# A Minibinder on the Strands of a PAS Domain

An extended protein surface poses a twofold chemical problem: backbone groups need hydrogen-bond partners, while the side chains around them demand matching shape and charge. The target here, a PAS domain-containing protein from Selenomonas sp., presented such a surface, with nonpolar patches bordered by charged residues.

Target sequence: MHQADGRILYANDALVTLFGCKTAEAFRTFSKGKASTLIHPDDKARVKAALAAQSSAKDTTATTRCRIVTQDGTTKHVCIITRQVPDEERGVVSYSVIVEEENMA

Starting binder, 67 residues: PLRIIIFVFVPGNGDDDDDDDDDDGEFVVGGPEFIVDIDNPTDEELIDIAEEYFDEARKIFKEIVSN

Here is the predicted structure of the unmutated complex.
Amino acid sequence: MHQADGRILYANDALVTLFGCKTAEAFRTFSKGKASTLIHPDDKARVKAALAAQSSAKDTTATTRCRIVTQDGTTKHVCIITRQVPDEERGVVSYSVIVEEENMA
Amino acid sequence: PLRIIIFVFVPGNGDDDDDDDDDDGEFVVGGPEFIVDIDNPTDEELIDIAEEYFDEARKIFKEIVSN
């Protein structure tokens, strides 16, 4: 079973904007096509563990709160809701909805 | 309001370096964006919202990537 931080297959325009990128090409260069690049370095292991635990449970939807780092170095707090779905060609595909959490000052 | 950010990926060794950085155009960006009128949703509310949009994301992904 692979870790759940692998190759990106699809993102909507809101994701590009979340990371402060002006174009899809800028976002692809920034992310290097990998989900793990998007996650704050201090949160990567925790997010991977949460997704791995979800894989074991099958057909569950889980939330993970973490930090992301935008292309200009800004840290944002997000909630990621993920469901892992079987796929004929890829085995499993993870579908995620990301919600930016407001910073309470 | 809550902007729905959709992201689809394959679980795996995404952080190994075997795949050099030449993957610039391999994934699709675009498609519809959604906004949900909710303030300070609970985890349960977030899950309910996401589950509705997972079905939409699955349809979008299959249409764009498969076609």

The binder laid a strand between the target segments around Tyr10 and Ser96, with a loop and a helix alongside. All structures and binding effects described here were computed, and none was measured. Each candidate was built from, and compared with, the best design so far, called the template. Substituted residues belong to the binder, and their contact partners to the target.

## 1. Phe54→Met

Phe54, in the binder's helix, covered Thr61, Ile81 to Arg83 and Tyr95 to Val97. Predicted affinity was maintained with methionine, and the template stayed. Met54 kept Ile81 to Arg83 and Tyr95, suggesting that a flexible nonpolar chain could serve in place of the ring.

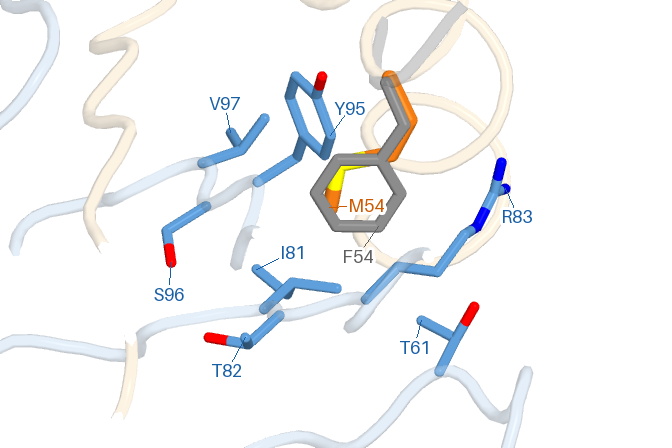
Phe54→Met near Ile81, Arg83 and Tyr95, with the old side chain gray, the new one orange and target residues blue. In every panel, a dashed line is a polar contact in that particular model; the description keeps to bonds found in a majority of the models.

## 2. Val8→Ile and Glu51→Lys

Val8 paired its backbone with Leu9 and Tyr10 and touched Tyr95, while Glu51 hydrogen-bonded to Thr61. After both substitutions, the modelled binder held on about as tightly as the template, which was retained. Ile8 reproduced valine's contacts. Lys51 lost Thr61 and only grazed Arg83, so that hydrogen bond seemed dispensable in this setting.

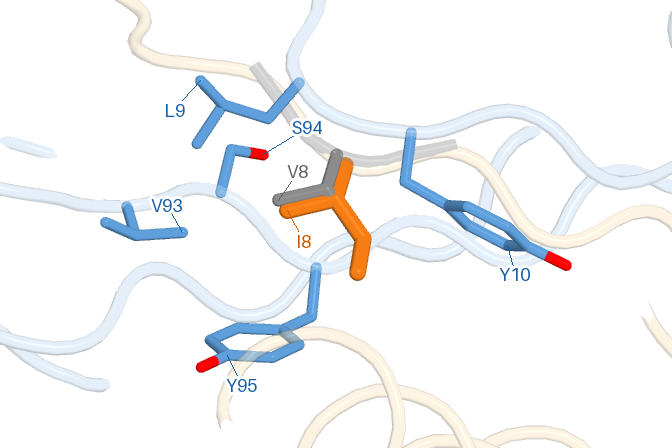
Val8→Ile beside target Leu9, Tyr10 and Tyr95.

## 3. Phe7→Leu, Gly25→Leu and Phe54→Met

Phe7 lay among Ile8, Leu15, Ala35, Leu38, Ser96 and Ile98; Gly25 brushed Arg28; Phe54 covered the patch around Ile81. The candidate was predicted to be probably tighter and became the template.

Leu7 kept only Ile8, Leu15 and the backbone bond to Ser96. Leu25 rested against Arg28 and Lys32, whose hydrocarbon stems can accommodate a nonpolar neighbour, and Met54 touched Ile81, Thr82 and Tyr95. Since Met54 alone had been neutral, the leucines or the combination presumably supplied the gain.

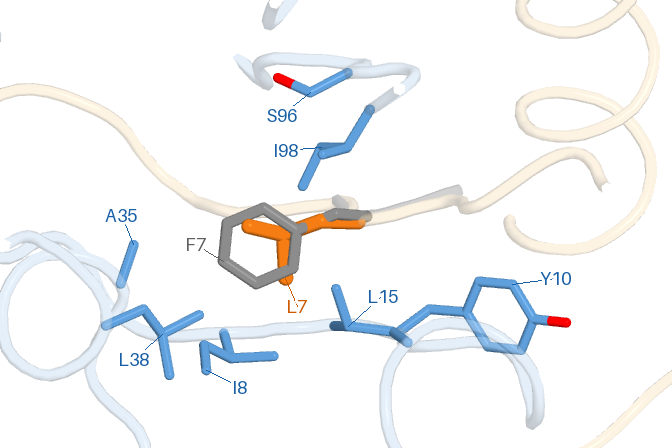
Phe7→Leu among target Ile8, Leu15, Ala35 and Leu38.

## 4. Pro1→Ser and Phe61→Tyr

Pro1 had no lasting partner, and the helix residue Phe61 leaned on Leu9, Arg90 and Tyr95. Following these substitutions, the target was expected to be bound better, and both were carried forward. Ser1 remained free, whereas Tyr61 kept Leu9 and Tyr95 and hydrogen-bonded to Arg90. A hydroxyl at the polar rim of a nonpolar patch was the likelier cause, though it was not tested alone.

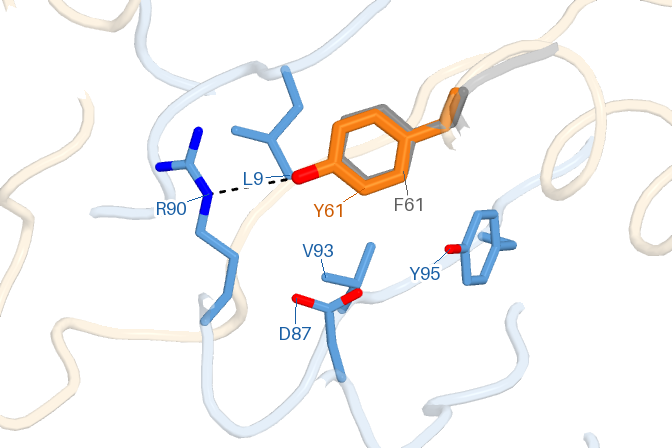
Phe61→Tyr beside target Leu9, Arg90 and Tyr95.

## 5. Val8→Ile

Val8 sat against Leu9, Tyr10 and Tyr95. With isoleucine in place, the computed engagement was worse, and valine stayed. The local partners were unchanged, but binder Ile4 lost Val97, and binder Asn40 and Pro41 lost Ala105. The extra carbon may have shifted the fit, although this template's sensitivity, absent in candidate 2, had no clear explanation.

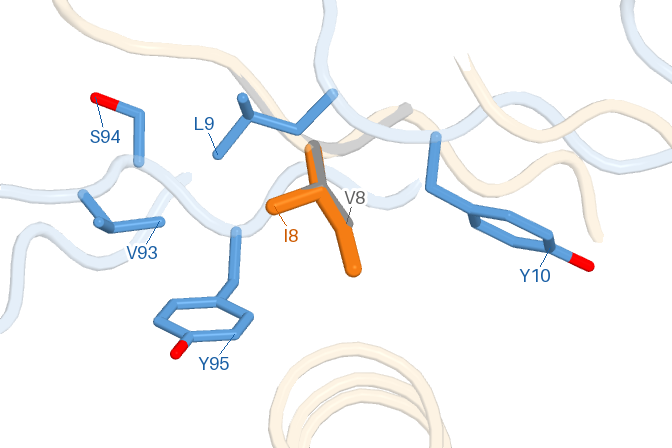
Val8→Ile among target Leu9, Tyr10 and Val93 to Tyr95.

## 6. Gly30→Pro and Met54→Phe

Gly30, in a binder loop, made backbone hydrogen bonds to Tyr10 and Ala11, and Met54 touched Ile81 to Arg83 and Tyr95. Predicted affinity worsened, and the pair was dropped. Phe54 recovered its broad footprint, but Pro30 lost both bonds. Proline has no amide hydrogen to donate and restricts the backbone, making it the stronger suspect.

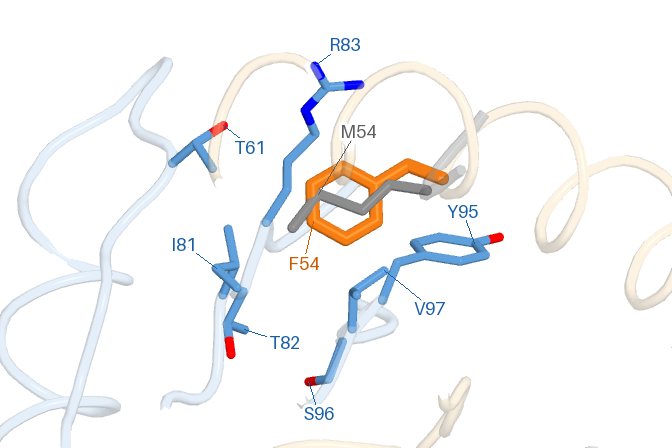
Met54→Phe near target Thr61, Ile81, Tyr95 and Val97.

## 7. Ile5→Tyr and Asp19→Asn

Ile5 nestled among Ala14, Leu15, Leu18 and Ile98, while Asp19 had no persistent contact. The altered binder was modelled as holding on more loosely and was set aside. Tyr5 kept those neighbours and added a hydrogen bond to Glu100; Asn19 stayed unengaged. The ring perhaps suited this aliphatic cluster less well than isoleucine did.

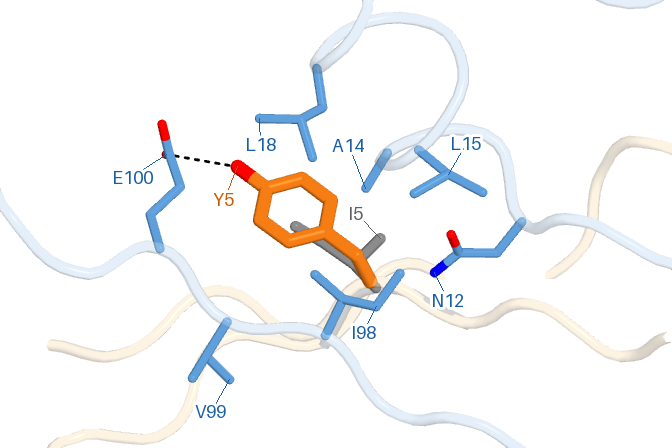
Ile5→Tyr near target Leu15, Leu18, Ile98 and Glu100.

## 8. Ile6→Asn, Phe9→Met and Asp23→Glu

Ile6 touched Tyr10 and Asn12, Phe9 reached Ala35, Leu51 and Ser94, and Asp23 skimmed Arg7. The prediction was for probably looser binding, so the template stood. Asn6 traded Tyr10 for another hydrogen bond to Asn12, Met9 touched Gly6 but lost Ala35 and Leu51, and Glu23 found no partner. Reduced nonpolar burial along the strand plausibly outweighed the added bond.

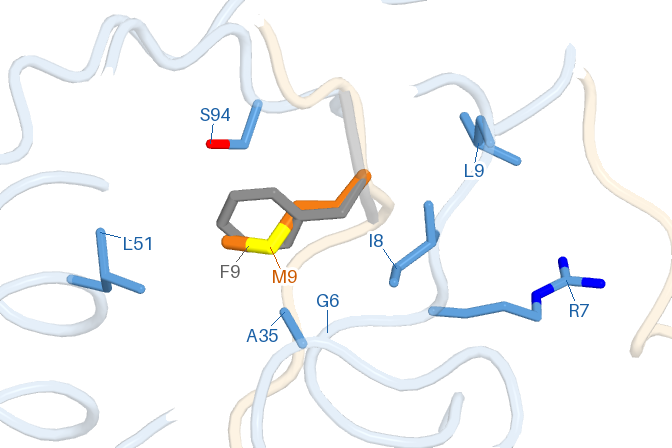
Phe9→Met near target Gly6, Ala35, Leu51 and Ser94.

## 9. Glu33→Ala

Glu33 hydrogen-bonded to the backbone of Ala14 while lying close to the similarly charged Asp13. Following the substitution, the target was expected to be bound worse, and glutamate was kept. Ala33 merely touched Ala14, and more distant contacts with Met104 and Ala105 lapsed. The hydrogen bond was apparently worth more than relief from charge repulsion.

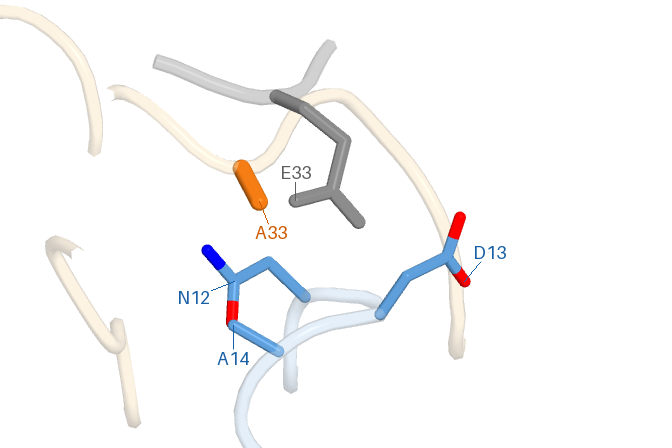
Glu33→Ala beside target Asn12, Asp13 and Ala14.

## 10. Asn13→Gln

The loop residue Asn13 made only glancing contact with Asp5. With glutamine in place, the target was predicted to be engaged equally well, leaving the template unchanged. Gln13 had no regular partner, consistent with a peripheral position.

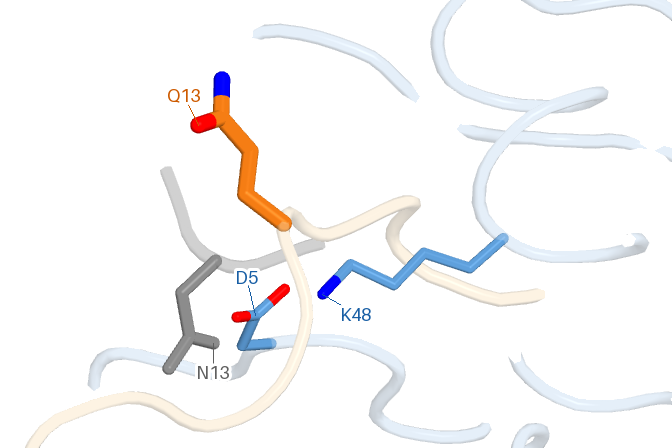
Asn13→Gln near target Asp5 and Lys48, with the old binder superimposed on the new pose.

## 11. Leu7→Phe and Leu25→Gln

Leu7 touched Ile8 and Leu15, and Leu25 lay against Lys32. Computed affinity worsened, so both leucines remained. Phe7 regained Ala35 and Leu38, and Gln25 still met Lys32. The contacts did not explain the decline, but it agreed with candidate 3 in favoring the leucines as a pair.

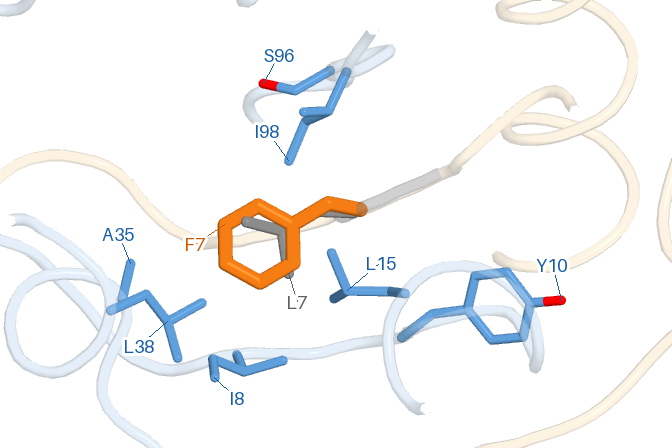
Leu7→Phe among target Ile8, Leu15, Ala35 and Leu38.

## 12. Ile5→Val and Phe9→Trp

Ile5 occupied the cluster around Leu15 and Ile98, and Phe9 reached Ala35 and Leu51. After these substitutions, the binder was predicted to hold on more loosely, and neither was adopted. Val5 kept the same partners with less bulk. Trp9 added Gly6 and a hydrogen bond to Ser96, while binder Pro11 lost Val93. Underfilling at one site or crowding at the other could have been responsible.

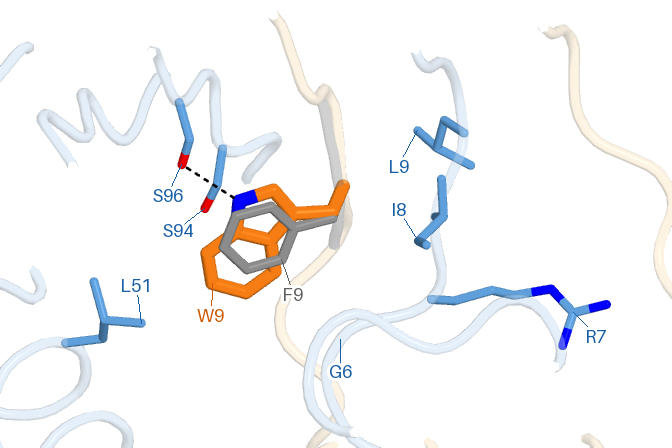
Phe9→Trp near target Gly6, Leu51, Ser94 and Ser96.

## 13. Val10→Asn, Met54→Phe and Tyr61→Phe

Val10 paired with the Arg7 backbone and touched Leu9, Met54 lay on the Ile81 patch, and Tyr61 hydrogen-bonded to Arg90. The modelled complex was probably looser, and the candidate was discarded. Asn10 lost Leu9, and Phe61 touched Arg90 without bonding to it. Either loss might have mattered, and the wider coverage of Phe54 evidently did not compensate.

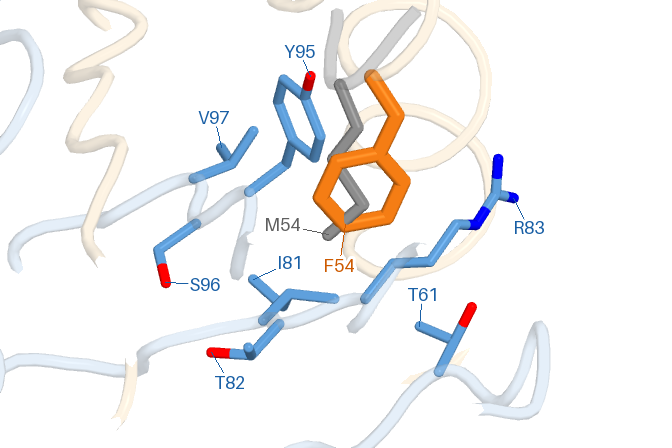
Met54→Phe near target Ile81, Arg83, Tyr95 and Val97.

## 14. Val10→Asp

Val10 ended the binder's strand, next to Arg7 and Leu9. Following its replacement, the target was expected to be bound better, and this candidate became the template. Asp10 preserved both contacts and formed a salt bridge with Arg90, while binder Glu33 gained hydrogen bonds to Asn12 and the Asp13 backbone. Charge complementarity was the likely benefit, one that neutral asparagine could not have offered.

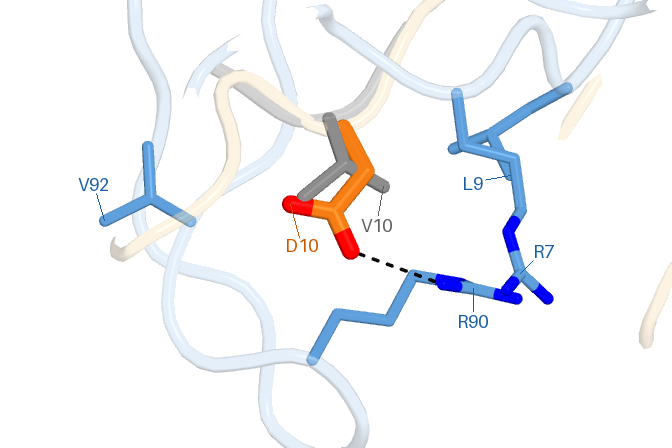
Val10→Asp beside target Arg7, Leu9 and Arg90.

## 15. Leu7→Thr and Gly30→Tyr

Leu7 rested on Ile8 and Leu15, and Gly30 bonded to Tyr10 and Ala11. With both substitutions in place, predicted engagement was far worse, and they were rejected. Thr7 left its nonpolar partners for Ala11 and the Tyr10 backbone. Tyr30 kept glycine's bonds and added a side chain against Tyr10. Binder Ile4, Ile6 and Phe9 also lost contacts, suggesting that a polar residue in the cluster, bulk in the loop, or both had unsettled the strand.

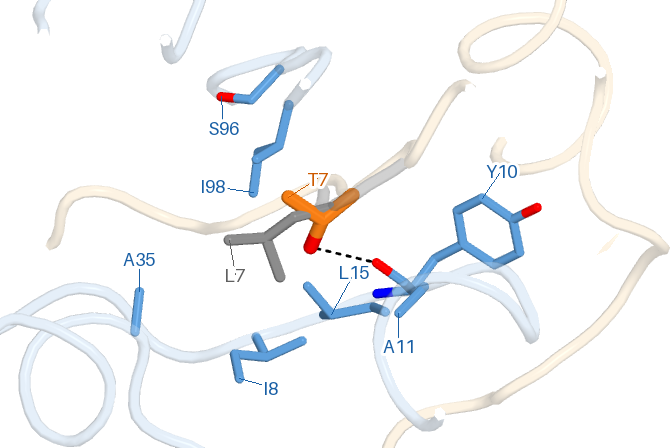
Leu7→Thr near target Ile8, Tyr10, Ala11 and Leu15.

## 16. Ala50→Ile and Glu51→Lys

Ala50 faced Ile81 and Val97. Glu51 hydrogen-bonded to Thr61 and, in this template, also formed a salt bridge with Arg83. Predicted affinity worsened sharply, and the template was kept. Ile50 found no additional partners, and Lys51 lost both polar links. Because Lys51 had been tolerated in candidate 2, crowding by isoleucine seemed likely, perhaps compounded by loss of the newer salt bridge.

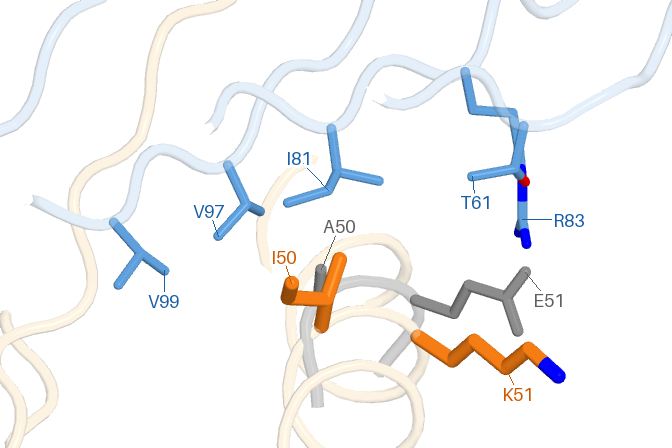
Ala50→Ile and Glu51→Lys near target Thr61, Ile81, Arg83 and Val97.

## 17. Asp10→Glu, Gly14→Asp and Tyr61→Phe

Asp10 and Tyr61 both bonded to Arg90, while Gly14 had no stable contact. The resulting binder was modelled as holding on more loosely and was not carried forward. Glu10 formed salt bridges with both Arg7 and Arg90, and Asp14 grazed Gln3. However, Phe61 lacked the hydrogen bond to Arg90, and binder Glu33 lost Asn12. The missing hydroxyl was a plausible cause, as in candidate 13, without being isolated.

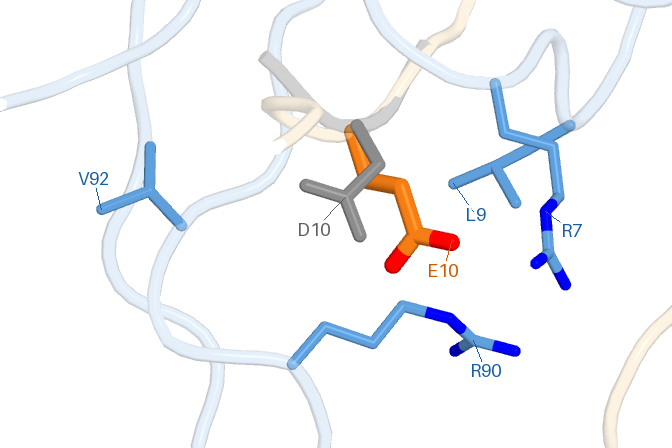
Asp10→Glu beside target Arg7, Leu9 and Arg90.

## What the target asked of a binder

Candidate 14 was the best design overall, with a confidently modelled interface and far better predicted binding than the start. It carried Pro1→Ser, Phe7→Leu, Val10→Asp, Gly25→Leu, Phe54→Met and Phe61→Tyr.

Final binder: SLRIIILVFDPGNGDDDDDDDDDDLEFVVGGPEFIVDIDNPTDEELIDIAEEYMDEARKIYKEIVSN

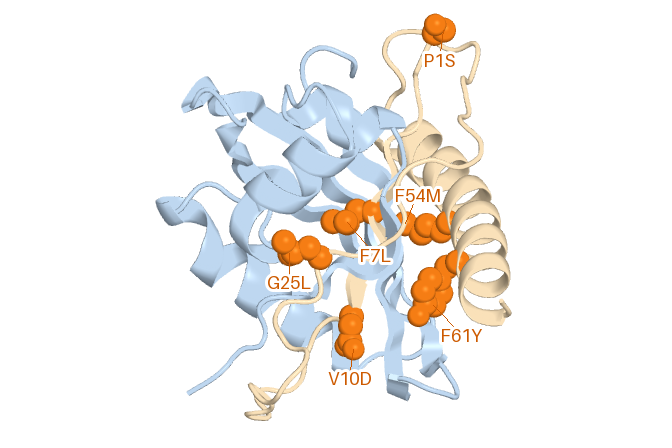
The final complex, with the target pale blue, the binder pale orange and side chains differing from the start as orange spheres.

The predictions favored a binder strand, residues 5 to 10, that paired with the target's backbone on both sides and carried closely fitted nonpolar side chains. These were Ile5 and Leu7 near target Leu15, Ile6 and Val8 on Tyr10, and Phe9 toward Ala35 and Leu51. In the binder's helix, small Ala50 and nonpolar Met54 suited the patch around target Ile81, and in its loop, Leu25 and Gly30 belonged to the preferred combination.

At the rim, the predictions favored specific polar partners: binder Asp10 and Tyr61 for target Arg90, Glu33 for the backbone around Ala14, and, less certainly, Glu51 for Arg83. They argued against added bulk at binder position 8 and, from combined substitutions only, against resizing positions 5 and 9, making 6 or 7 polar, or enlarging 30 or 50. Extra contacts were repeatedly no guarantee of better predicted binding.